Shaping a nanobody against a sorting domain protein

The starting design is a nanobody for which no bound position can be assigned with confidence. Its target is a secretion system C-terminal sorting domain-containing protein from an Ignavibacteriota bacterium. All structures and binding changes here are a computational model's predictions, not observations.

Target: MKNLITSVEQIDNIPVDFSLKQNYPNPFNPSTTIEYSIPSRNHVTLKVYDVLGKEVTTLVSDTKPSGNYQVSFDANNLSSGVYFYRIIAGNFQEVRKMILSK

Starting nanobody: QVQLVESGGGLVQAGASLRLSCAASGSSLLDNVVVMGWYRQAPGKQRELVAAIDVEVGFTNYADSVKGRFTISRDRAKNMVYLQMNSLKPEDTAVYYCNFARMVGGELSSSWGQGTQVTVSS

This is the structural model for those sequences.
Amino acid sequence: MKNLITSVEQIDNIPVDFSLKQNYPNPFNPSTTIEYSIPSRNHVTLKVYDVLGKEVTTLVSDTKPSGNYQVSFDANNLSSGVYFYRIIAGNFQEVRKMILSK
Amino acid sequence: QVQLVESGGGLVQAGASLRLSCAASGSSLLDNVVVMGWYRQAPGKQRELVAAIDVEVGFTNYADSVKGRFTISRDRAKNMVYLQMNSLKPEDTAVYYCNFARMVGGELSSSWGQGTQVTVSS
């Protein structure tokens, strides 16, 4: 691939820390974007749960290089309500709340 | 641990109203509550969400079967959550449970009450 990977891209595009950001829009109907960052290669799981802690779906389950990522979540088949999304990447874990308002 | 006690259940005729209350205790753990809610379980059925209220902005969510008839509310100062149930139907018959969902150290956990029976006769 003769892509134009140059020294300009290397430092500013590599995240310093793990992060999980608040979804946007929130509340959402029926789609929202979840952003996360990993500073080094890791197996990443990103899952959605209902308020009882039951897994609703898996959005990411894959090994990812360092980088900043976006994942779309489409909740057309879910009822309005409060949901949670949780990331696990190595020792990093974080959970956040999102509100589906159809 | 957070302890939840429901009250206000009973036997009523269709069309009547009831108001359920849920009292919470366990002071330090209440700071991590993110959602308060009411669930119900009829015999032989799975527990289902009835109503929930988010602590941060107060967004309410209702099961379709109860929209327009039930209202969830809270009293932050008294650590109380309520469910006003109007226009009750026989299909609302169930044990009603209060739930506080807490977020601690990246983990979601729930505290449940013992439940209060609501029976709606024809």

Residues are numbered sequentially along each chain, without an antibody numbering scheme.

The first design changes the binder's alanine 101 to lysine, in CDR3, where no contacts can yet be assigned. It comes out ahead in the prediction and becomes the best design so far. Lys101 lies against the target's Val51 and Phe84 and hydrogen-bonds to the Val51 backbone. Its long side chain probably reaches a surface that alanine cannot.

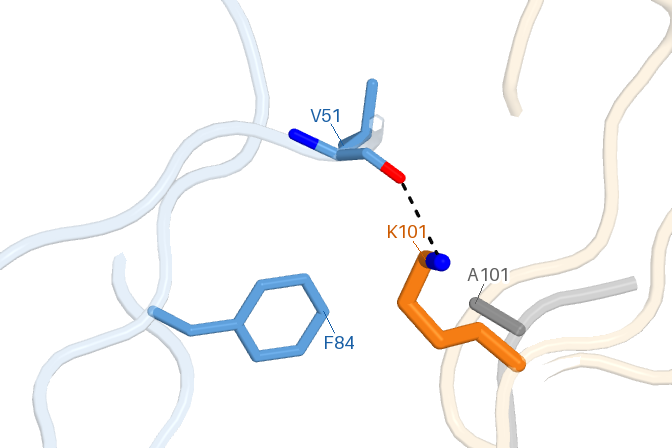
Alanine 101 to lysine near Val51 and Phe84, with the old side chain gray, the new one orange and target residues blue. Only one of the repeated predictions is pictured each time, with dashes for its possible hydrogen bonds; some don't hold up in repeat predictions, and the text doesn't count them.

Two CDR2 changes come together: aspartate 54 to isoleucine and phenylalanine 59 to leucine. Asp54 forms a salt bridge with the target's Lys97, while Phe59 rests on its Ile99 and Ser101. Predicted affinity falls steeply. The binder no longer has a reliable position. Losing the charge pair is a plausible cause, but this design cannot separate the two changes.

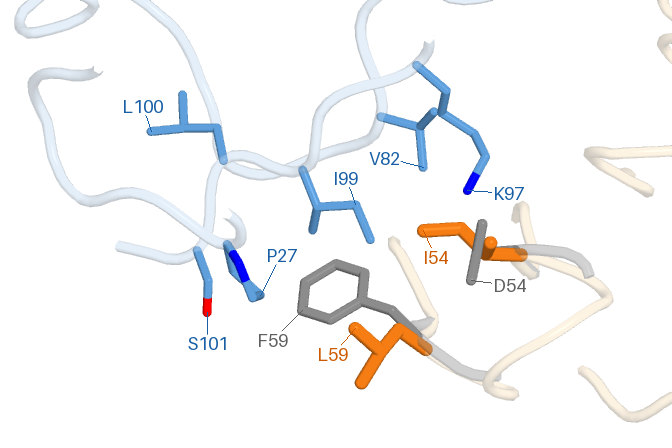
Aspartate 54 to isoleucine and phenylalanine 59 to leucine, overlaid on the earlier pose near target Lys97, Ile99 and Ser101.

In CDR3, leucine 108 to glutamine replaces a residue touching the target's Phe84 and Val95. This design is inferior by the score. Glutamine keeps Phe84 but loses Val95, and a polar amide probably suits this hydrophobic patch poorly.

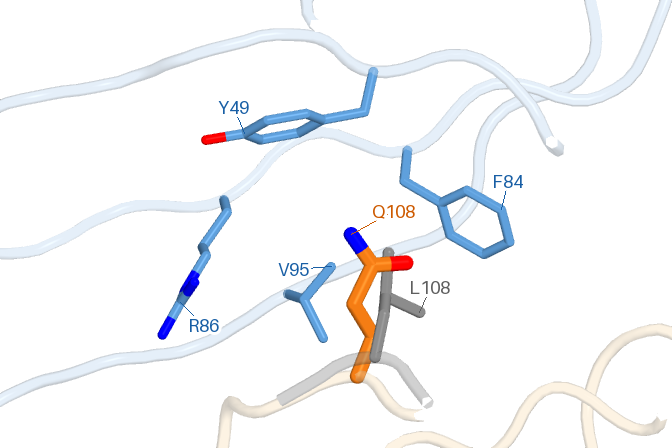
Leucine 108 to glutamine near target Phe84 and Val95.

Lysine 101 to methionine removes the amine that bonds to the target's Val51 backbone. Predicted affinity holds steady, and lysine stays. Methionine touches Val51, Leu52 and Phe84, while the binder's Val34 loses contact with target Lys97. Hydrophobic contact may make up for the missing hydrogen bond.

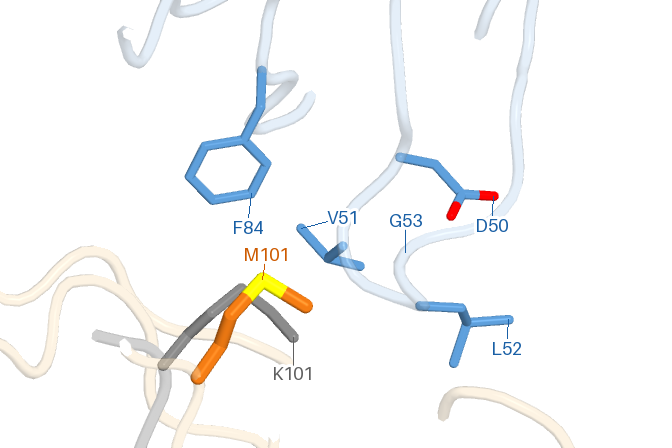
Lysine 101 to methionine near target Val51, Leu52 and Phe84.

Asparagine 61 to glutamine lengthens a CDR2 side chain that rests on the target's Gly81. The change is predicted to strengthen binding greatly and is carried forward. Gln61 keeps that contact and hydrogen-bonds to the Val82 backbone, while the binder's framework Tyr39 gains a bond to the target's Val51 backbone. The extra methylene apparently brings the amide within reach of the strand.

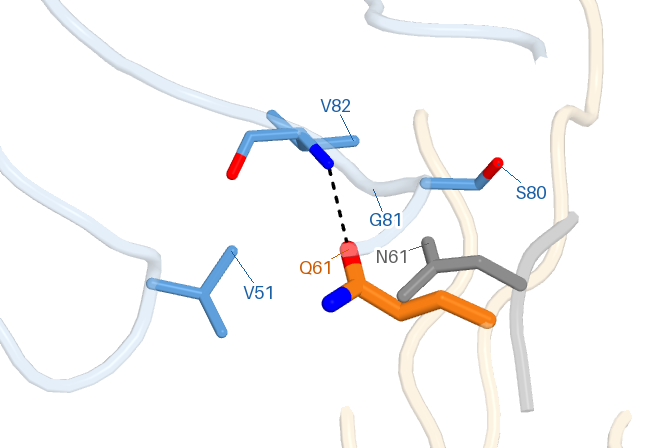
Asparagine 61 to glutamine near target Gly81 and Val82.

Glutamate 56 to aspartate shortens a CDR2 residue that forms a salt bridge with the target's Lys97. The design is level by the score, so glutamate remains. The bridge survives, and the binder's Val34 backbone gains a hydrogen bond to Lys97. Charge seems to matter more than length here.

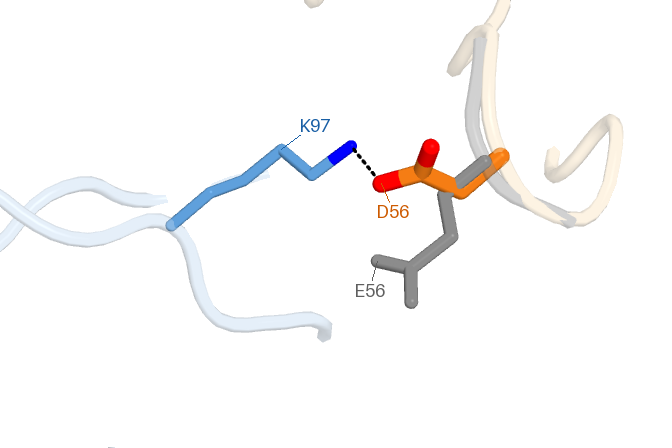
Glutamate 56 to aspartate near target Lys97.

Next is leucine 108 to tyrosine, where leucine now touches only the target's Phe84. It comes out behind in the prediction. Tyrosine reaches both Phe84 and Val95, and the binder's Asp54 meets target Ile99, but its Gly106 loses a backbone hydrogen bond to target Arg86. The bulky ring may disturb the loop.

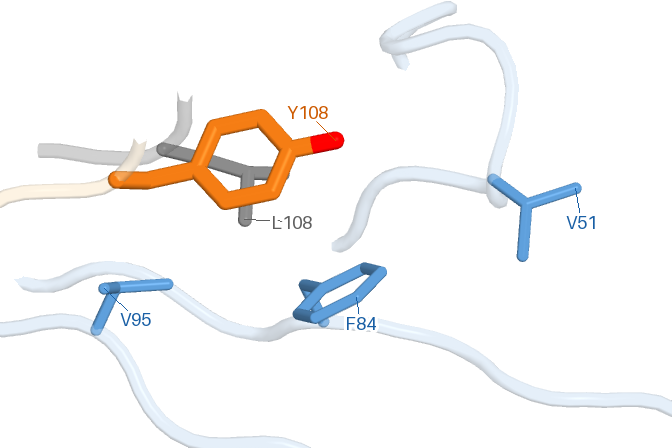
Leucine 108 to tyrosine near target Phe84 and Val95.

Glutamate 56 to isoleucine puts a branched hydrocarbon in place of the acid paired with the target's Lys97. This is expected to reduce affinity sharply. The binder's placement becomes uncertain, which suggests that a hydrophobic residue is a poor neighbor for this lysine.

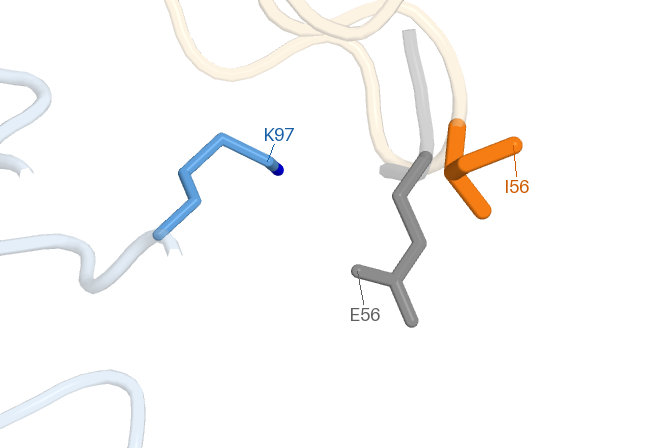
Glutamate 56 to isoleucine, overlaid on the earlier pose near target Lys97.

Another design combines valine 55 to alanine in CDR2 with methionine 103 to isoleucine in CDR3. Val55 has no consistent contact, and Met103 touches the target's Phe84, Val95 and Arg96. The pair is superior by the score, and both changes join the best design so far. Ala55 grazes Lys97, and Ile103 keeps Val95 and Arg96. The binder's Val34 backbone bonds to Lys97 and its Asp54 meets Ile99, while its Glu56 salt bridge and Gly106 hydrogen bond disappear. These mixed shifts do not explain the gain, and neither change can be credited alone.

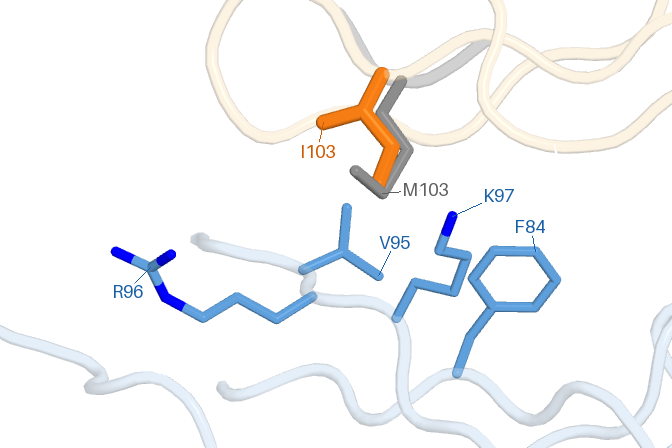
Methionine 103 to isoleucine near target Phe84, Val95, Arg96 and Lys97.

Phenylalanine 59 to arginine replaces a ring lying across the target's Gly81, Ile99 and Ser101. Predicted affinity falls. Arginine hydrogen-bonds to Ser101 but gives up the packing, which is probably worth more.

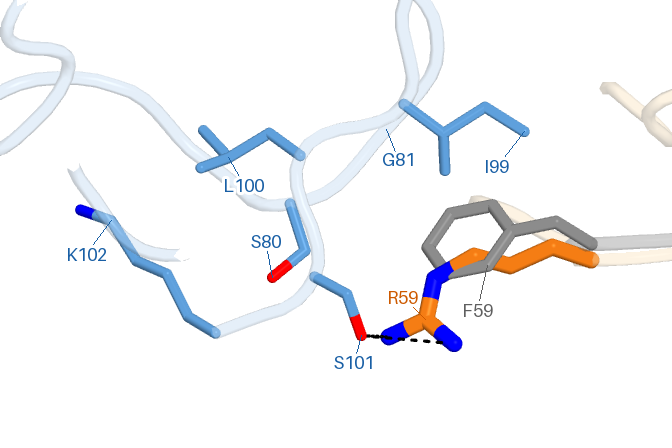
Phenylalanine 59 to arginine near target Gly81, Ile99 and Ser101.

Glutamine 61 to asparagine shortens the residue that touches the target's Gly81 and bonds to its Val82 backbone. The design comes out far behind in the prediction. Only the Gly81 contact remains, supporting the inference that glutamine's reach matters.

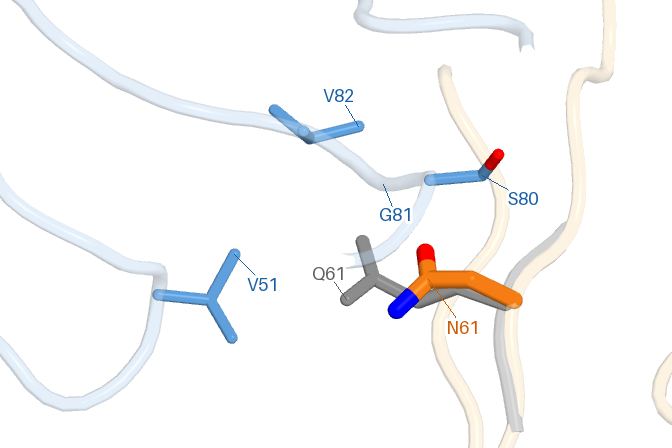
Glutamine 61 to asparagine near target Gly81 and Val82.

Glutamate 56 to leucine alters a residue that now only brushes the target's Lys97. It is predicted to weaken binding. Leucine brushes Lys97 too, so the contacts offer no explanation, though an acid may attract the lysine even without a steady salt bridge.

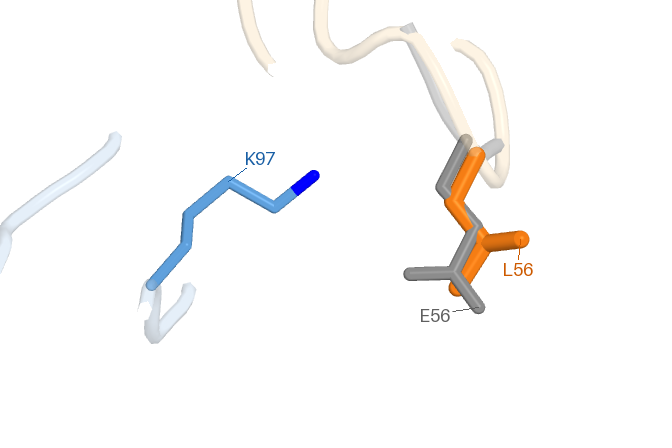
Glutamate 56 to leucine near target Lys97.

Phenylalanine 59 to leucine is now made alone, at the contact with the target's Gly81, Ile99 and Ser101. Predicted affinity is essentially unchanged, and phenylalanine stays. Leucine covers the same residues, so the ring seems dispensable. The binder's Asp54 meets target Val82, its Glu56 touches Ile99 and regains the Lys97 bridge, and its Glu107 loses a bond to Gln93. This points to the Asp54 change as the cause of the earlier paired loss, although the surrounding sequence now differs.

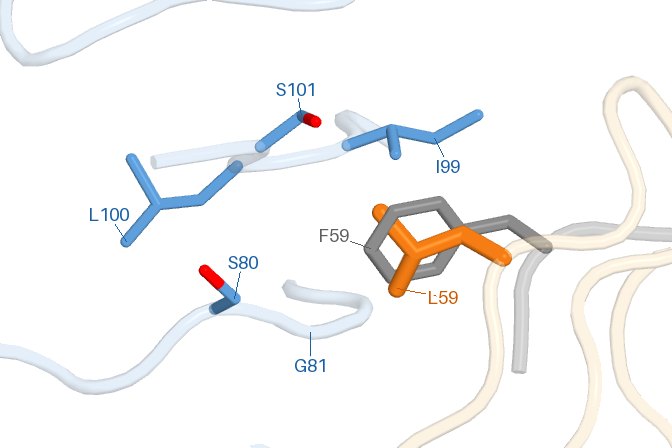
Phenylalanine 59 to leucine near target Gly81, Ile99 and Ser101.

Phenylalanine 59 to tryptophan sets a larger ring on that same patch. The design is inferior by the score. Tryptophan keeps the contacts and adds the target's Ser80, so lost contact is not the reason. It may simply be too large to sit comfortably.

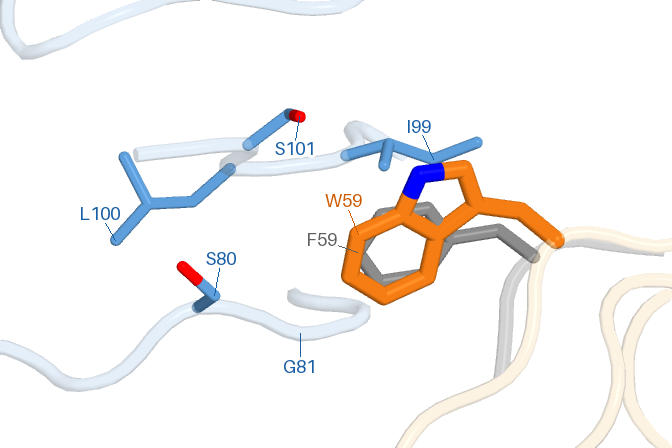
Phenylalanine 59 to tryptophan near target Ser80, Gly81, Ile99 and Ser101.

Glutamine 61 to valine removes the amide bonded to the target's Val82 backbone. Predicted affinity falls a long way. Valine still touches Gly81 but, like asparagine, makes no bond to Val82, the likely cause of both losses.

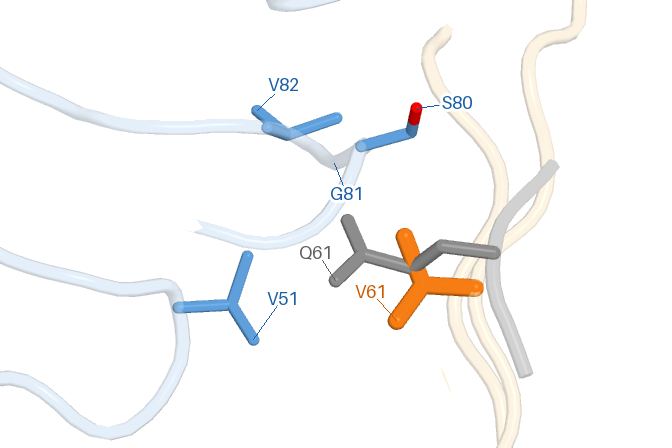
Glutamine 61 to valine near target Gly81 and Val82.

Alanine 55 to aspartate adds charge to a residue that grazes the target's Lys97. The design is even in the prediction, and alanine is kept. Aspartate is just as peripheral, probably too distant to form a salt bridge.

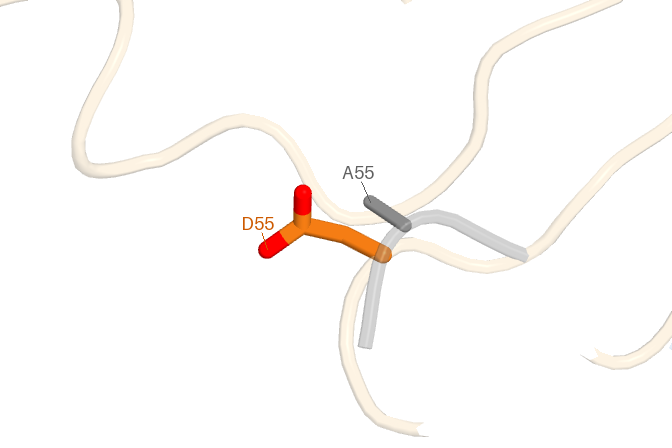
Alanine 55 to aspartate, with no target residue close enough to be drawn.

In CDR3, glutamate 107 to arginine reverses the charge of a residue hydrogen-bonded to the target's Gln93. Little change in affinity is expected, and glutamate stays. Arginine keeps the bond and leans on Gln93, and the binder's Gly106 gains a backbone bond with target Val95. Repulsion from the target's nearby Arg86 may cancel these gains.

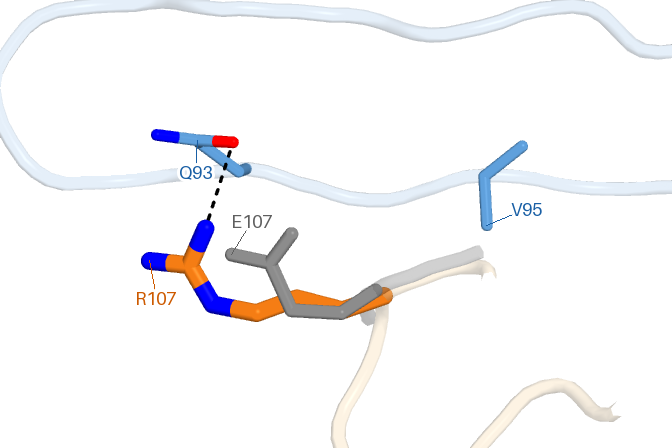
Glutamate 107 to arginine near target Gln93 and Val95.

Leucine 108 to isoleucine moves the branch in a side chain now touching the target's Phe84 and Val95. The design ties by the score and is not kept. Both contacts persist, as suits a hydrocarbon of equal size. The binder's Gly106 bonds to target Arg86, and its Glu107 trades Gln93 for a salt bridge with that arginine.

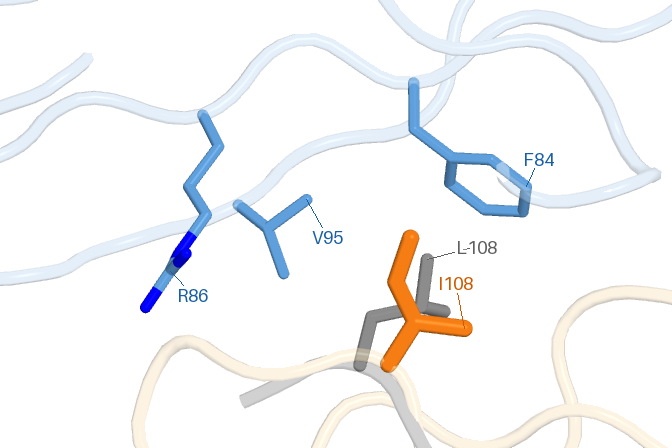
Leucine 108 to isoleucine near target Phe84, Arg86 and Val95.

The best design overall carries alanine 101 to lysine, asparagine 61 to glutamine, valine 55 to alanine and methionine 103 to isoleucine. It is far superior to the start by the score, with a confidently modelled interface.

Final nanobody: QVQLVESGGGLVQAGASLRLSCAASGSSLLDNVVVMGWYRQAPGKQRELVAAIDAEVGFTQYADSVKGRFTISRDRAKNMVYLQMNSLKPEDTAVYYCNFKRIVGGELSSSWGQGTQVTVSS

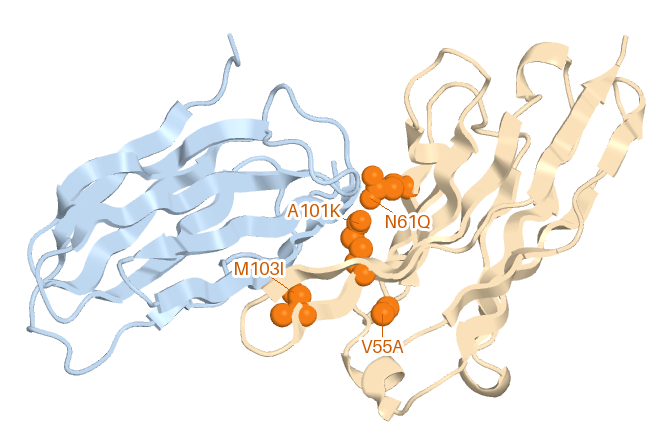
The final complex, with the target pale blue, the binder pale orange and side chains that differ from the start as orange spheres.

The predictions favor a binder that covers the target's hydrophobic strand surface and hydrogen-bonds to its exposed backbone. The clearest preference is glutamine at binder position 61, reaching target Val82. Position 101 suits a long side chain, lysine or methionine, against target Val51 and Phe84, with the binder's Tyr39 and Leu49 also meeting Val51. Position 108 favors leucine or isoleucine over target Phe84 and Val95, beside the binder's Ile103, and position 59 favors phenylalanine or leucine over target Gly81, Ile99 and Ser101. Near target Lys97, acids are preferred at binder position 56 and probably at 54, while positions 55 and 107 are more tolerant. The predictions argue against shorter residues at 61, hydrophobic ones at 56, and polar or oversized ones at 59 and 108.